# Residue replacements in a helical minibinder against the *Halorubrum* dUTP nucleotidohydrolase

## The site and the starting design

The target was deoxyuridine 5'-triphosphate nucleotidohydrolase from *Halorubrum*, an enzyme that hydrolyses dUTP and so helps keep uracil out of DNA. The site posed a mixed chemical problem. A loop crowded with aspartates lay beside a helix whose exposed face was largely alanine, and close by were proline surfaces, a strand edge with polar backbone groups, and the end of the chain. A binder therefore had to answer concentrated negative charge while still fitting small, shallow nonpolar patches.

Target sequence: MFDSGATVAAALEAGDADLDDAQRQPNGVDLTVGEVFEQTTPGRIGRDGKGVGEREPVATEDGAYRLEAGTYVVRYGEPVRIPDGRIGFVLPRSTLLRNSCTLDTAVWDAGYEGVGEGRLDVGHAIEVEPGARIAQLVLAEADHDGTYEGAYQEENL

Starting binder, 75 residues: SPAYLQSPEELARRVRKVILRKIELYGPLSKEEIRAAAERFLAWKARMNPALTKESPAYAAVQAEAEQLVRELFQ

Here is the predicted structure of the unmutated complex.
Amino acid sequence: MFDSGATVAAALEAGDADLDDAQRQPNGVDLTVGEVFEQTTPGRIGRDGKGVGEREPVATEDGAYRLEAGTYVVRYGEPVRIPDGRIGFVLPRSTLLRNSCTLDTAVWDAGYEGVGEGRLDVGHAIEVEPGARIAQLVLAEADHDGTYEGAYQEENL
Amino acid sequence: SPAYLQSPEELARRVRKVILRKIELYGPLSKEEIRAAAERFLAWKARMNPALTKESPAYAAVQAEAEQLVRELFQ
């Protein structure tokens, strides 16, 4: 069962999220663009360790990110705290998809707290303002084994 | 409007809203918890807006609003 938008909003606000009314949706909460990055060095995924490649922030021009086709990392504008008994999914808003872009975010485990990141795949050039709503967080009931203890706990706080 | 571009007055209003919502969800906060919530809020906004520094009017306005809220709740 998925939580109502009001329940998702309350969960984020318990973690100090500052939500606008427009972010509150029937089945979730819209997430905004905080920062945009380009990866500049390779990452590594080993059996016993992992590393994310270096990233450089993309500068705005006249108050917007002007993104050519390519792949970027987006850091969302909101802190999240995933409640116990829930997992989070972040899906792109339809406007992003309709502009030939997509957004991928890993499953957010119960107990994860941080400002999450996603992969923004730009299929055709687009302008995106900081604070624009690009995604939606939904929360699903989960019978999970333990809570998040991963490397990204409390990231970007 | 995007949170990182908001005026000192709007940010003060927003931090008050965030703290009061936290009290609604968690129950009463101590004076120290209210001040810490304001500092978390400021750190957040500063990460998204580099022009927001400890010298900025918006920074002082948020801190002043948190202290006002402490006075109201702990009369």

Everything reported here, structures and outcomes alike, was computed by a model scoring the interface; nothing was measured.

In the starting design, two binder helices carried most of the contacts. On helix 1, R14, R21 and K22 formed salt bridges with acids of the target (D18 and D20, E13, and D16, respectively), while L25 and Y26 lay against its A14. On helix 2, R40 and K45 paired with acids, F41 lay against D18, and W44 covered the target's E78, P79, V115 and L157. Each step below was compared with the best design so far, which changed only when a variant was predicted to be better.

## Step 1: K17R

What the K17R replacement was predicted to do to binding, relative to the best design so far, was reduce it. K17, on binder helix 1, sat at the margin of the interface, with only slight contact to the target's L19. The arginine had no confidently modelled position there. Both side chains are positively charged, so charge alone does not account for the loss, and the contacts offered no clear explanation. The starting design was kept.

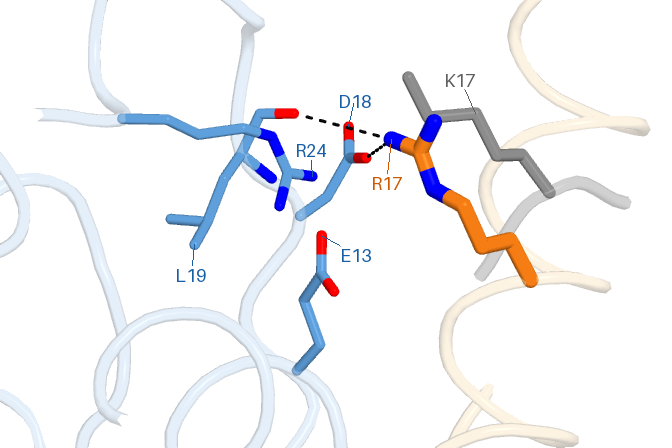
Close-up of K17R, with the old side chain in gray, the new one in orange, and target residues E13, D18, L19 and R24 in blue. Each close-up shows one of several predicted models, with close polar atoms joined by dashes; the text follows the consensus of the predictions, so the two can differ.

## Step 2: W44R

Benchmarked against the best design so far, the W44R variant was predicted to rank far higher for binding. W44, on binder helix 2, had rested on the target's E78, P79, V115 and L157. R44 gave up most of that surface but kept P79, and it added packing against D16 and a hydrogen bond to the D16 backbone. Elsewhere, the binder's Y26 gained contact with the target's R81 and R47 gained contact with E35, while P2 lost P130. A likely reason is that a positively charged side chain suits the acidic loop better than a neutral aromatic one. R44 was carried forward.

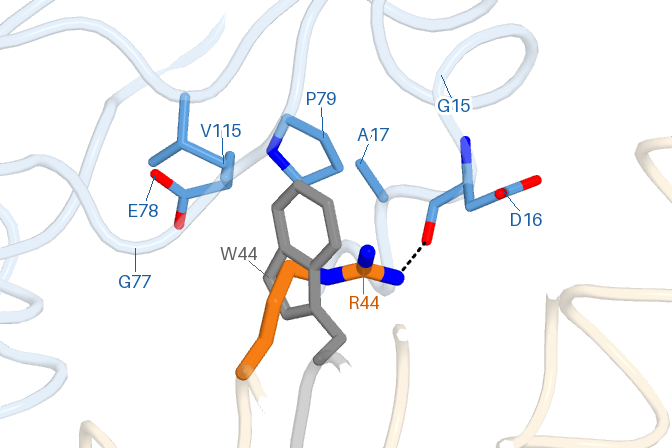
Close-up of W44R, showing target residues G15, D16, A17, G77, E78, P79 and V115.

## Step 3: A37S

The model said that A37S strengthened the predicted interface with the target. A37, on binder helix 2, had only grazed the target's D16. S37 formed a hydrogen bond with D16, an interaction that alanine's methyl group cannot make. The gain probably reflects this added polar contact, made by a side chain scarcely larger than the one it replaced. S37 joined R44 in the best design so far.

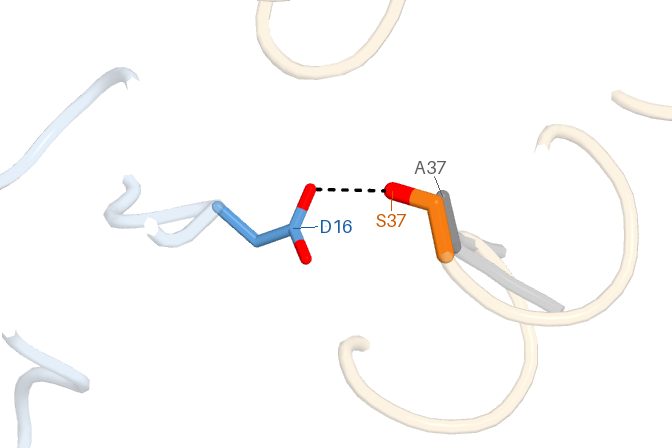
Close-up of A37S, showing target residue D16.

## Step 4: R44H

As a variant of the best design so far, R44H was predicted to be a weaker binder of the target. H44 still lay against the target's P79 but lost both the packing on D16 and the hydrogen bond to its backbone. The surroundings shifted too: the binder's R47 gained a hydrogen bond to the L157 backbone but lost its salt bridge with E35, R40 lost L157, and M48 lost P130. Histidine is shorter than arginine and usually carries less positive charge, which may explain the weaker hold on the acidic loop. R44 was retained.

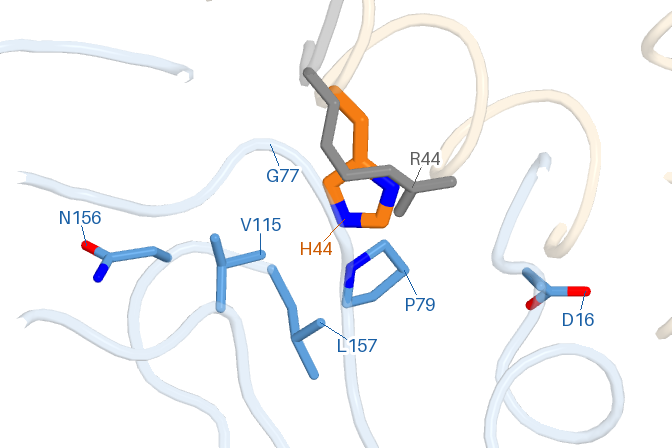
Close-up of R44H, showing target residues D16, G77, P79, V115, N156 and L157.

## Step 5: S1A and R21E

The S1A/R21E double mutant was expected to bind the target far less avidly than the best design so far. S1, at the binder's loop-like start, had made a backbone-to-backbone hydrogen bond with the target's G63. R21, on helix 1, had packed on E13 and formed a salt bridge with it. Neither new residue was placed confidently. Glutamate at position 21 would set negative charge against negative charge, a plausible source of the loss, but the pair was tested together and the two effects cannot be separated. Neither replacement was kept.

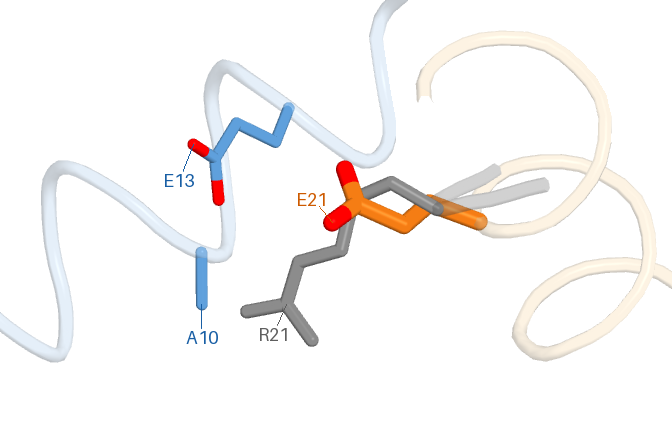
Close-up of R21E, showing target residues A10 and E13.

## Step 6: R21N

Logged against the best design so far, R21N came out far worse in predicted binding. This replacement tested position 21 by itself. R21's packing and salt bridge with the target's E13 were reduced to a faint contact from N21. Asparagine is shorter and uncharged, so it could not replace the ion pair, and the size of the predicted loss suggests that this pair mattered. R21 stayed.

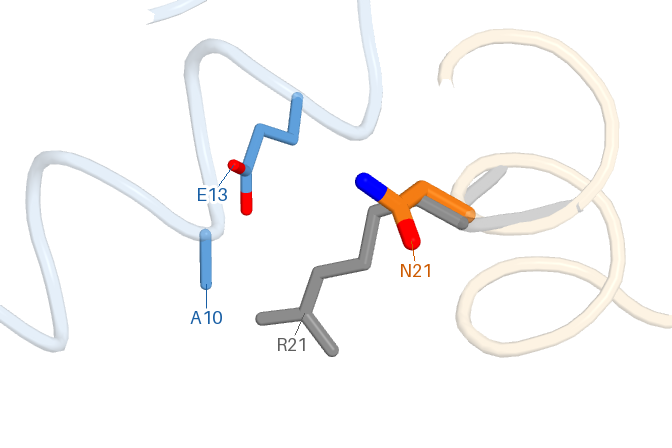
Close-up of R21N, showing target residues A10 and E13.

## Step 7: R21K and R44K

What the R21K/R44K variant was predicted to do to binding, relative to the best design so far, was reduce it greatly. Both replacements preserved positive charge, one opposite the target's E13 and the other beside D16 and P79. Even so, neither lysine was modelled with a confident position, and the contacts of both arginines were lost from the prediction. Positive charge alone may therefore not have been enough, although the result does not show which lysine was responsible. Both arginines were retained.

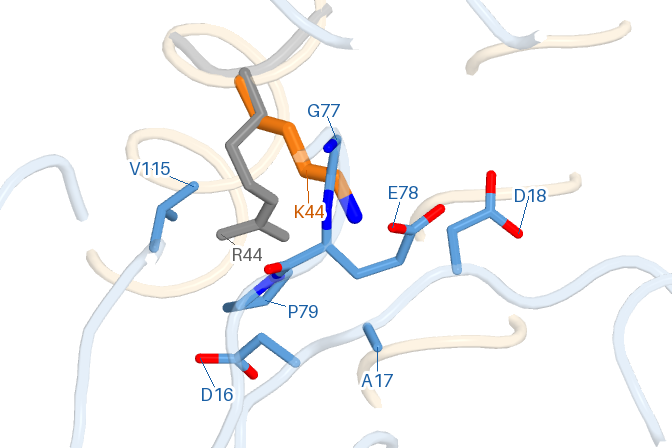
Close-up of R44K from the R21K/R44K variant, laid onto the earlier design's pose, showing target residues D16, A17, D18, G77, E78, P79 and V115.

## Step 8: K22Y and R44K

Benchmarked against the best design so far, the K22Y/R44K variant was predicted to rank far lower for binding. K22, on binder helix 1, had packed on the target's D16 and formed a salt bridge with it. Y22 instead contacted R81 through packing and a hydrogen bond, while K44 paired with E113 rather than engaging D16 and P79. The whole binder had also settled into a different pose, so these new contacts belonged to another arrangement and the loss cannot be assigned to either replacement. The earlier design was kept.

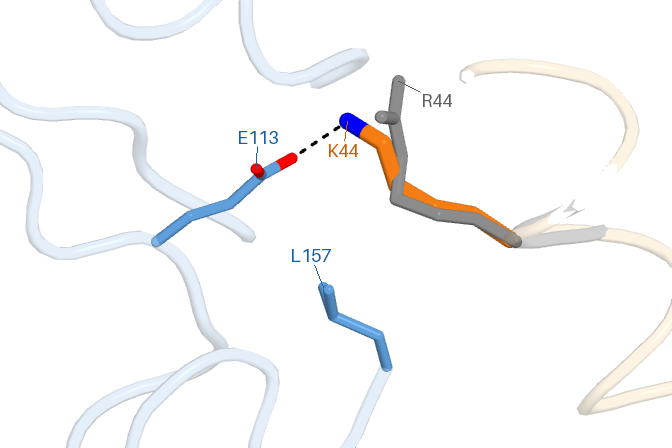
Close-up of R44K from the K22Y/R44K variant, with the old binder laid onto the new pose, showing target residues E113 and L157.

## Step 9: K45R

The model said that K45R greatly weakened the predicted interface with the target. K45, on binder helix 2, had packed on the target's D18 and formed a salt bridge with it. R45 kept the salt bridge but not the packing. Nearby, the binder's R40 lost L157, while M48 exchanged P130 for G34. Arginine is bulkier than lysine and may have fitted less well here, but with the ion pair intact, these changes do not fully explain so large a drop. K45 remained.

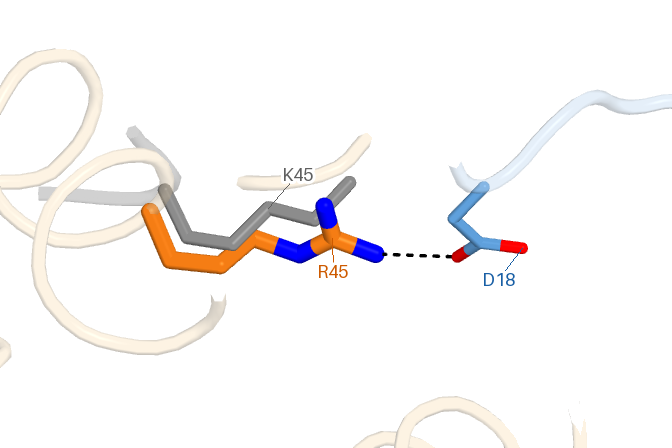
Close-up of K45R, showing target residue D18.

## Step 10: R44Y

As a variant of the best design so far, R44Y was predicted to be a weaker binder of the target. Y44 was far from idle: it packed on the target's A17, D18, G77, E78 and P79 and formed a hydrogen bond to the D18 backbone. It gave up R44's contacts with D16, however, and the binder's R47 lost its salt bridge with E35 while gaining V115. M48 also lost P130. Broad aromatic contact apparently did not make up for the missing positive charge. R44 was retained.

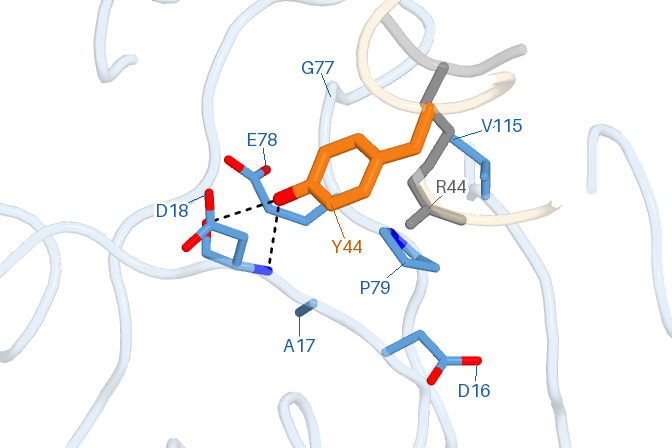
Close-up of R44Y, showing target residues D16, A17, D18, G77, E78, P79 and V115.

## Step 11: R40N

The R40N mutant was expected to bind the target far less avidly than the best design so far. R40, on binder helix 2, had formed a salt bridge with the target's D16 and packed on L157. N40 only skimmed both residues. Asparagine has neither the charge for the first contact nor the length of arginine, which probably accounts for much of the predicted loss. R40 stayed in place.

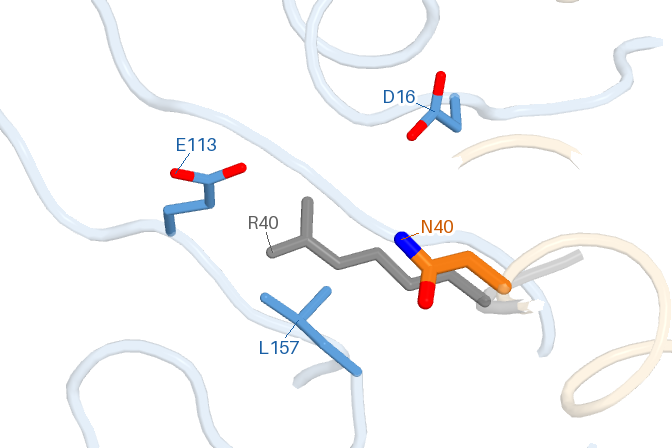
Close-up of R40N, showing target residues D16, E113 and L157.

## Step 12: R21Q and S37N

Logged against the best design so far, the R21Q/S37N variant came out far worse in predicted binding. R21 had held the target's E13 through packing and a salt bridge, and S37 had formed a hydrogen bond with D16. Neither replacement had a confident position. Glutamine lacks the charge needed to pair with E13, a likely contributor, but the share due to S37N cannot be isolated. R21 and S37 were both kept.

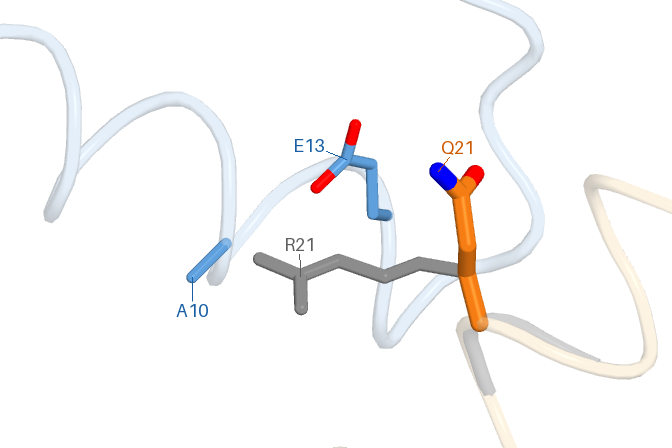
Close-up of R21Q, laid onto the earlier design's pose, showing target residues A10 and E13.

## Step 13: Y26V and M48Q

What the Y26V/M48Q variant was predicted to do to binding, relative to the best design so far, was improve it. Y26, on binder helix 1, had packed on the target's A14, and the smaller V26 still did. On helix 2, M48 had packed on P130, whereas Q48 packed on G34 and formed hydrogen bonds to T32 and to the V33 backbone. K45 lost its packing on D18. Glutamine's polar side chain suits the strand's hydrogen-bonding groups, a reasonable explanation for part of the gain, but the two replacements were never separated. Both were carried forward.

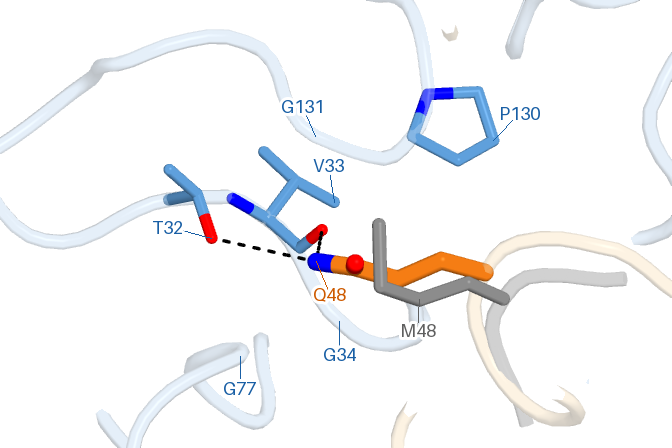
Close-up of M48Q, showing target residues T32, V33, G34, G77, P130 and G131.

## Step 14: L25S

Benchmarked against the best design so far, the L25S variant was predicted to rank lower for binding. L25, on binder helix 1, had packed on the target's A10, E13 and A14. S25 kept A10 and A14 and added a hydrogen bond to the A10 backbone, but lost E13. Farther away, Q48 lost its contacts with T32, V33 and G34, and R21 came near the target's like-charged R24. Serine offers less nonpolar surface than leucine, so the new hydrogen bond may not have repaid what was lost. L25 was retained.

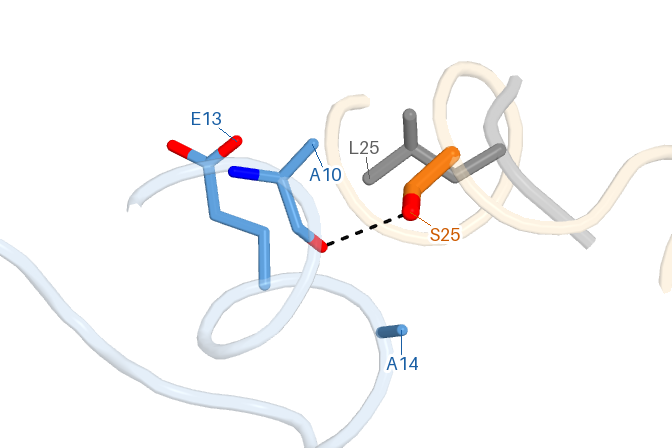
Close-up of L25S, showing target residues A10, E13 and A14.

## Step 15: L25F and R47M

The model said that L25F and R47M together greatly weakened the predicted interface with the target. F25 still packed on the target's A10 and E13 but lost A14. R47, on binder helix 2, had combined packing and a salt bridge with E35 with a hydrogen bond to the N156 backbone, despite lying near the like-charged R75. M47 kept only the packing on E35. Q48 again lost its strand contacts. Methionine cannot replace arginine's charge, but the loss cannot be divided between the two positions. Neither replacement was kept.

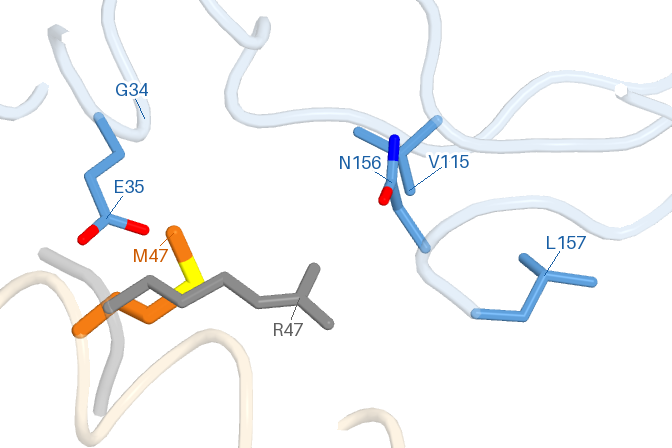
Close-up of R47M, showing target residues G34, E35, V115, N156 and L157.

## Step 16: K22R

As a variant of the best design so far, K22R was predicted to be an equally effective binder of the target. R22 kept K22's packing and salt bridge with the target's D16, and it added packing on A14 and a hydrogen bond to the A14 backbone. K45 regained packing on D18, while R44 lost its packing on D16. The retained positive charge probably explains why little changed, with the additional contacts bringing no predicted advantage. K22 stayed in the design.

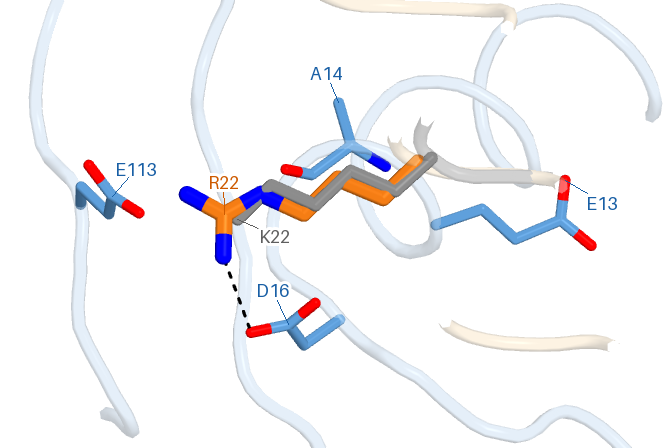
Close-up of K22R, showing target residues E13, A14, D16 and E113.

## Step 17: R44N

The R44N mutant was expected to bind the target less avidly than the best design so far. N44 made only faint contact with the target's G77, P79 and V115, and R44's interactions with D16 disappeared. The binder's R40 gained a salt bridge with E113 and K45 packed on D18, but Q48 lost T32, V33 and G34. The short, neutral asparagine probably could not supply the reach and charge of arginine. R44 was kept.

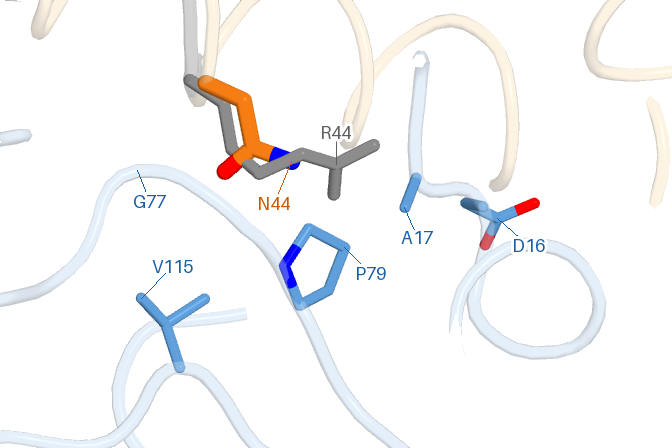
Close-up of R44N, showing target residues D16, A17, G77, P79 and V115.

## Step 18: L25G

Logged against the best design so far, L25G came out worse in predicted binding. L25's packing on the target's A10, E13 and A14 shrank to a slight contact with A14. R21 moved near the like-charged R24, and R44 lost its packing on D16. Glycine has no side chain to cover the target's helix, the simplest explanation for the loss. L25 remained.

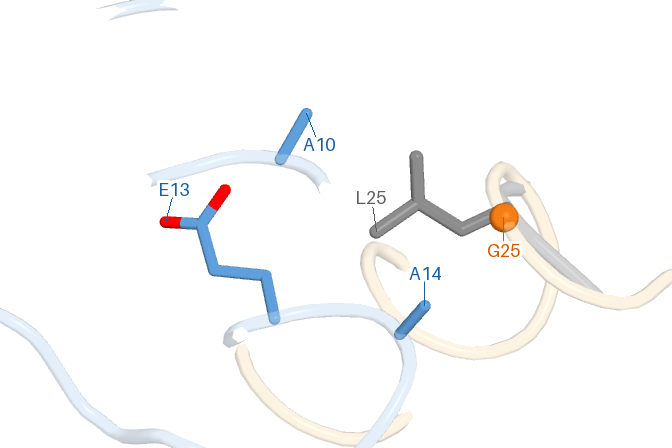
Close-up of L25G, showing target residues A10, E13 and A14.

## The resulting design

The best design overall was the one reached with W44R, A37S, Y26V and M48Q. It was predicted to bind far better than the starting design, through a confidently modelled interface.

Final binder sequence: SPAYLQSPEELARRVRKVILRKIELVGPLSKEEIRASAERFLARKARQNPALTKESPAYAAVQAEAEQLVRELFQ

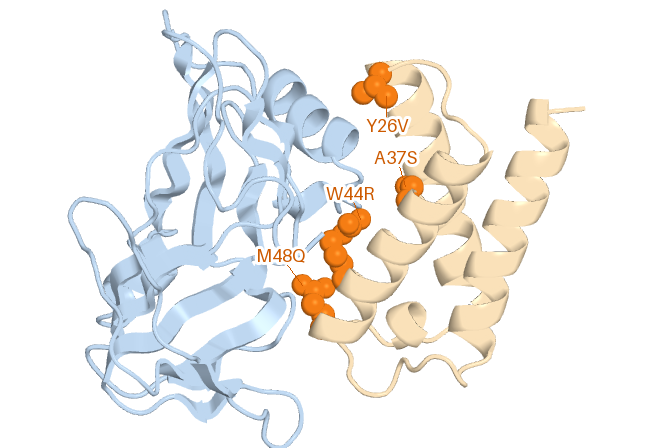
The whole final complex, with the target in pale blue, the binder in pale orange, and the side chains that differ from the start shown as orange spheres.

## What this target wants from a binder

The predictions favor a binder that meets the acidic loop with well-placed positive charge. At position 44, arginine was preferred to tryptophan, histidine, tyrosine and asparagine, each tested alone; lysine also did poorly, but only alongside another replacement. Position 21 wants arginine opposite the target's E13: asparagine alone was costly, and glutamate, lysine and glutamine fared badly in combinations. R40, which reaches D16 and L157, should not be cut back to asparagine.

The kind of positive side chain mattered unevenly. Position 22 accepted lysine or arginine facing D16, whereas position 45 favored lysine near D18 and position 17 favored lysine at the margin. Arginine at position 47 appears useful near E35 and N156, although its replacement was tested only together with L25F.

Against the alanine-lined helix, position 25 wants leucine. Serine and glycine were both predicted to be worse, and phenylalanine did not help in its one combined test. At position 37, a small hydroxyl side chain facing D16 was favored over alanine. Valine at 26 and glutamine at 48 are supported as a pair, with glutamine well matched to the polar strand edge.

The binder's R14, V18 and F41 also contact the acidic loop in the final model, but they were never varied, so their importance remains untested. What the predictions advise against is removing charge opposite the target's acids, trimming L25, or judging a replacement by its number of contacts: Y44 touched more of the target than R44 did and was still predicted to be the weaker choice.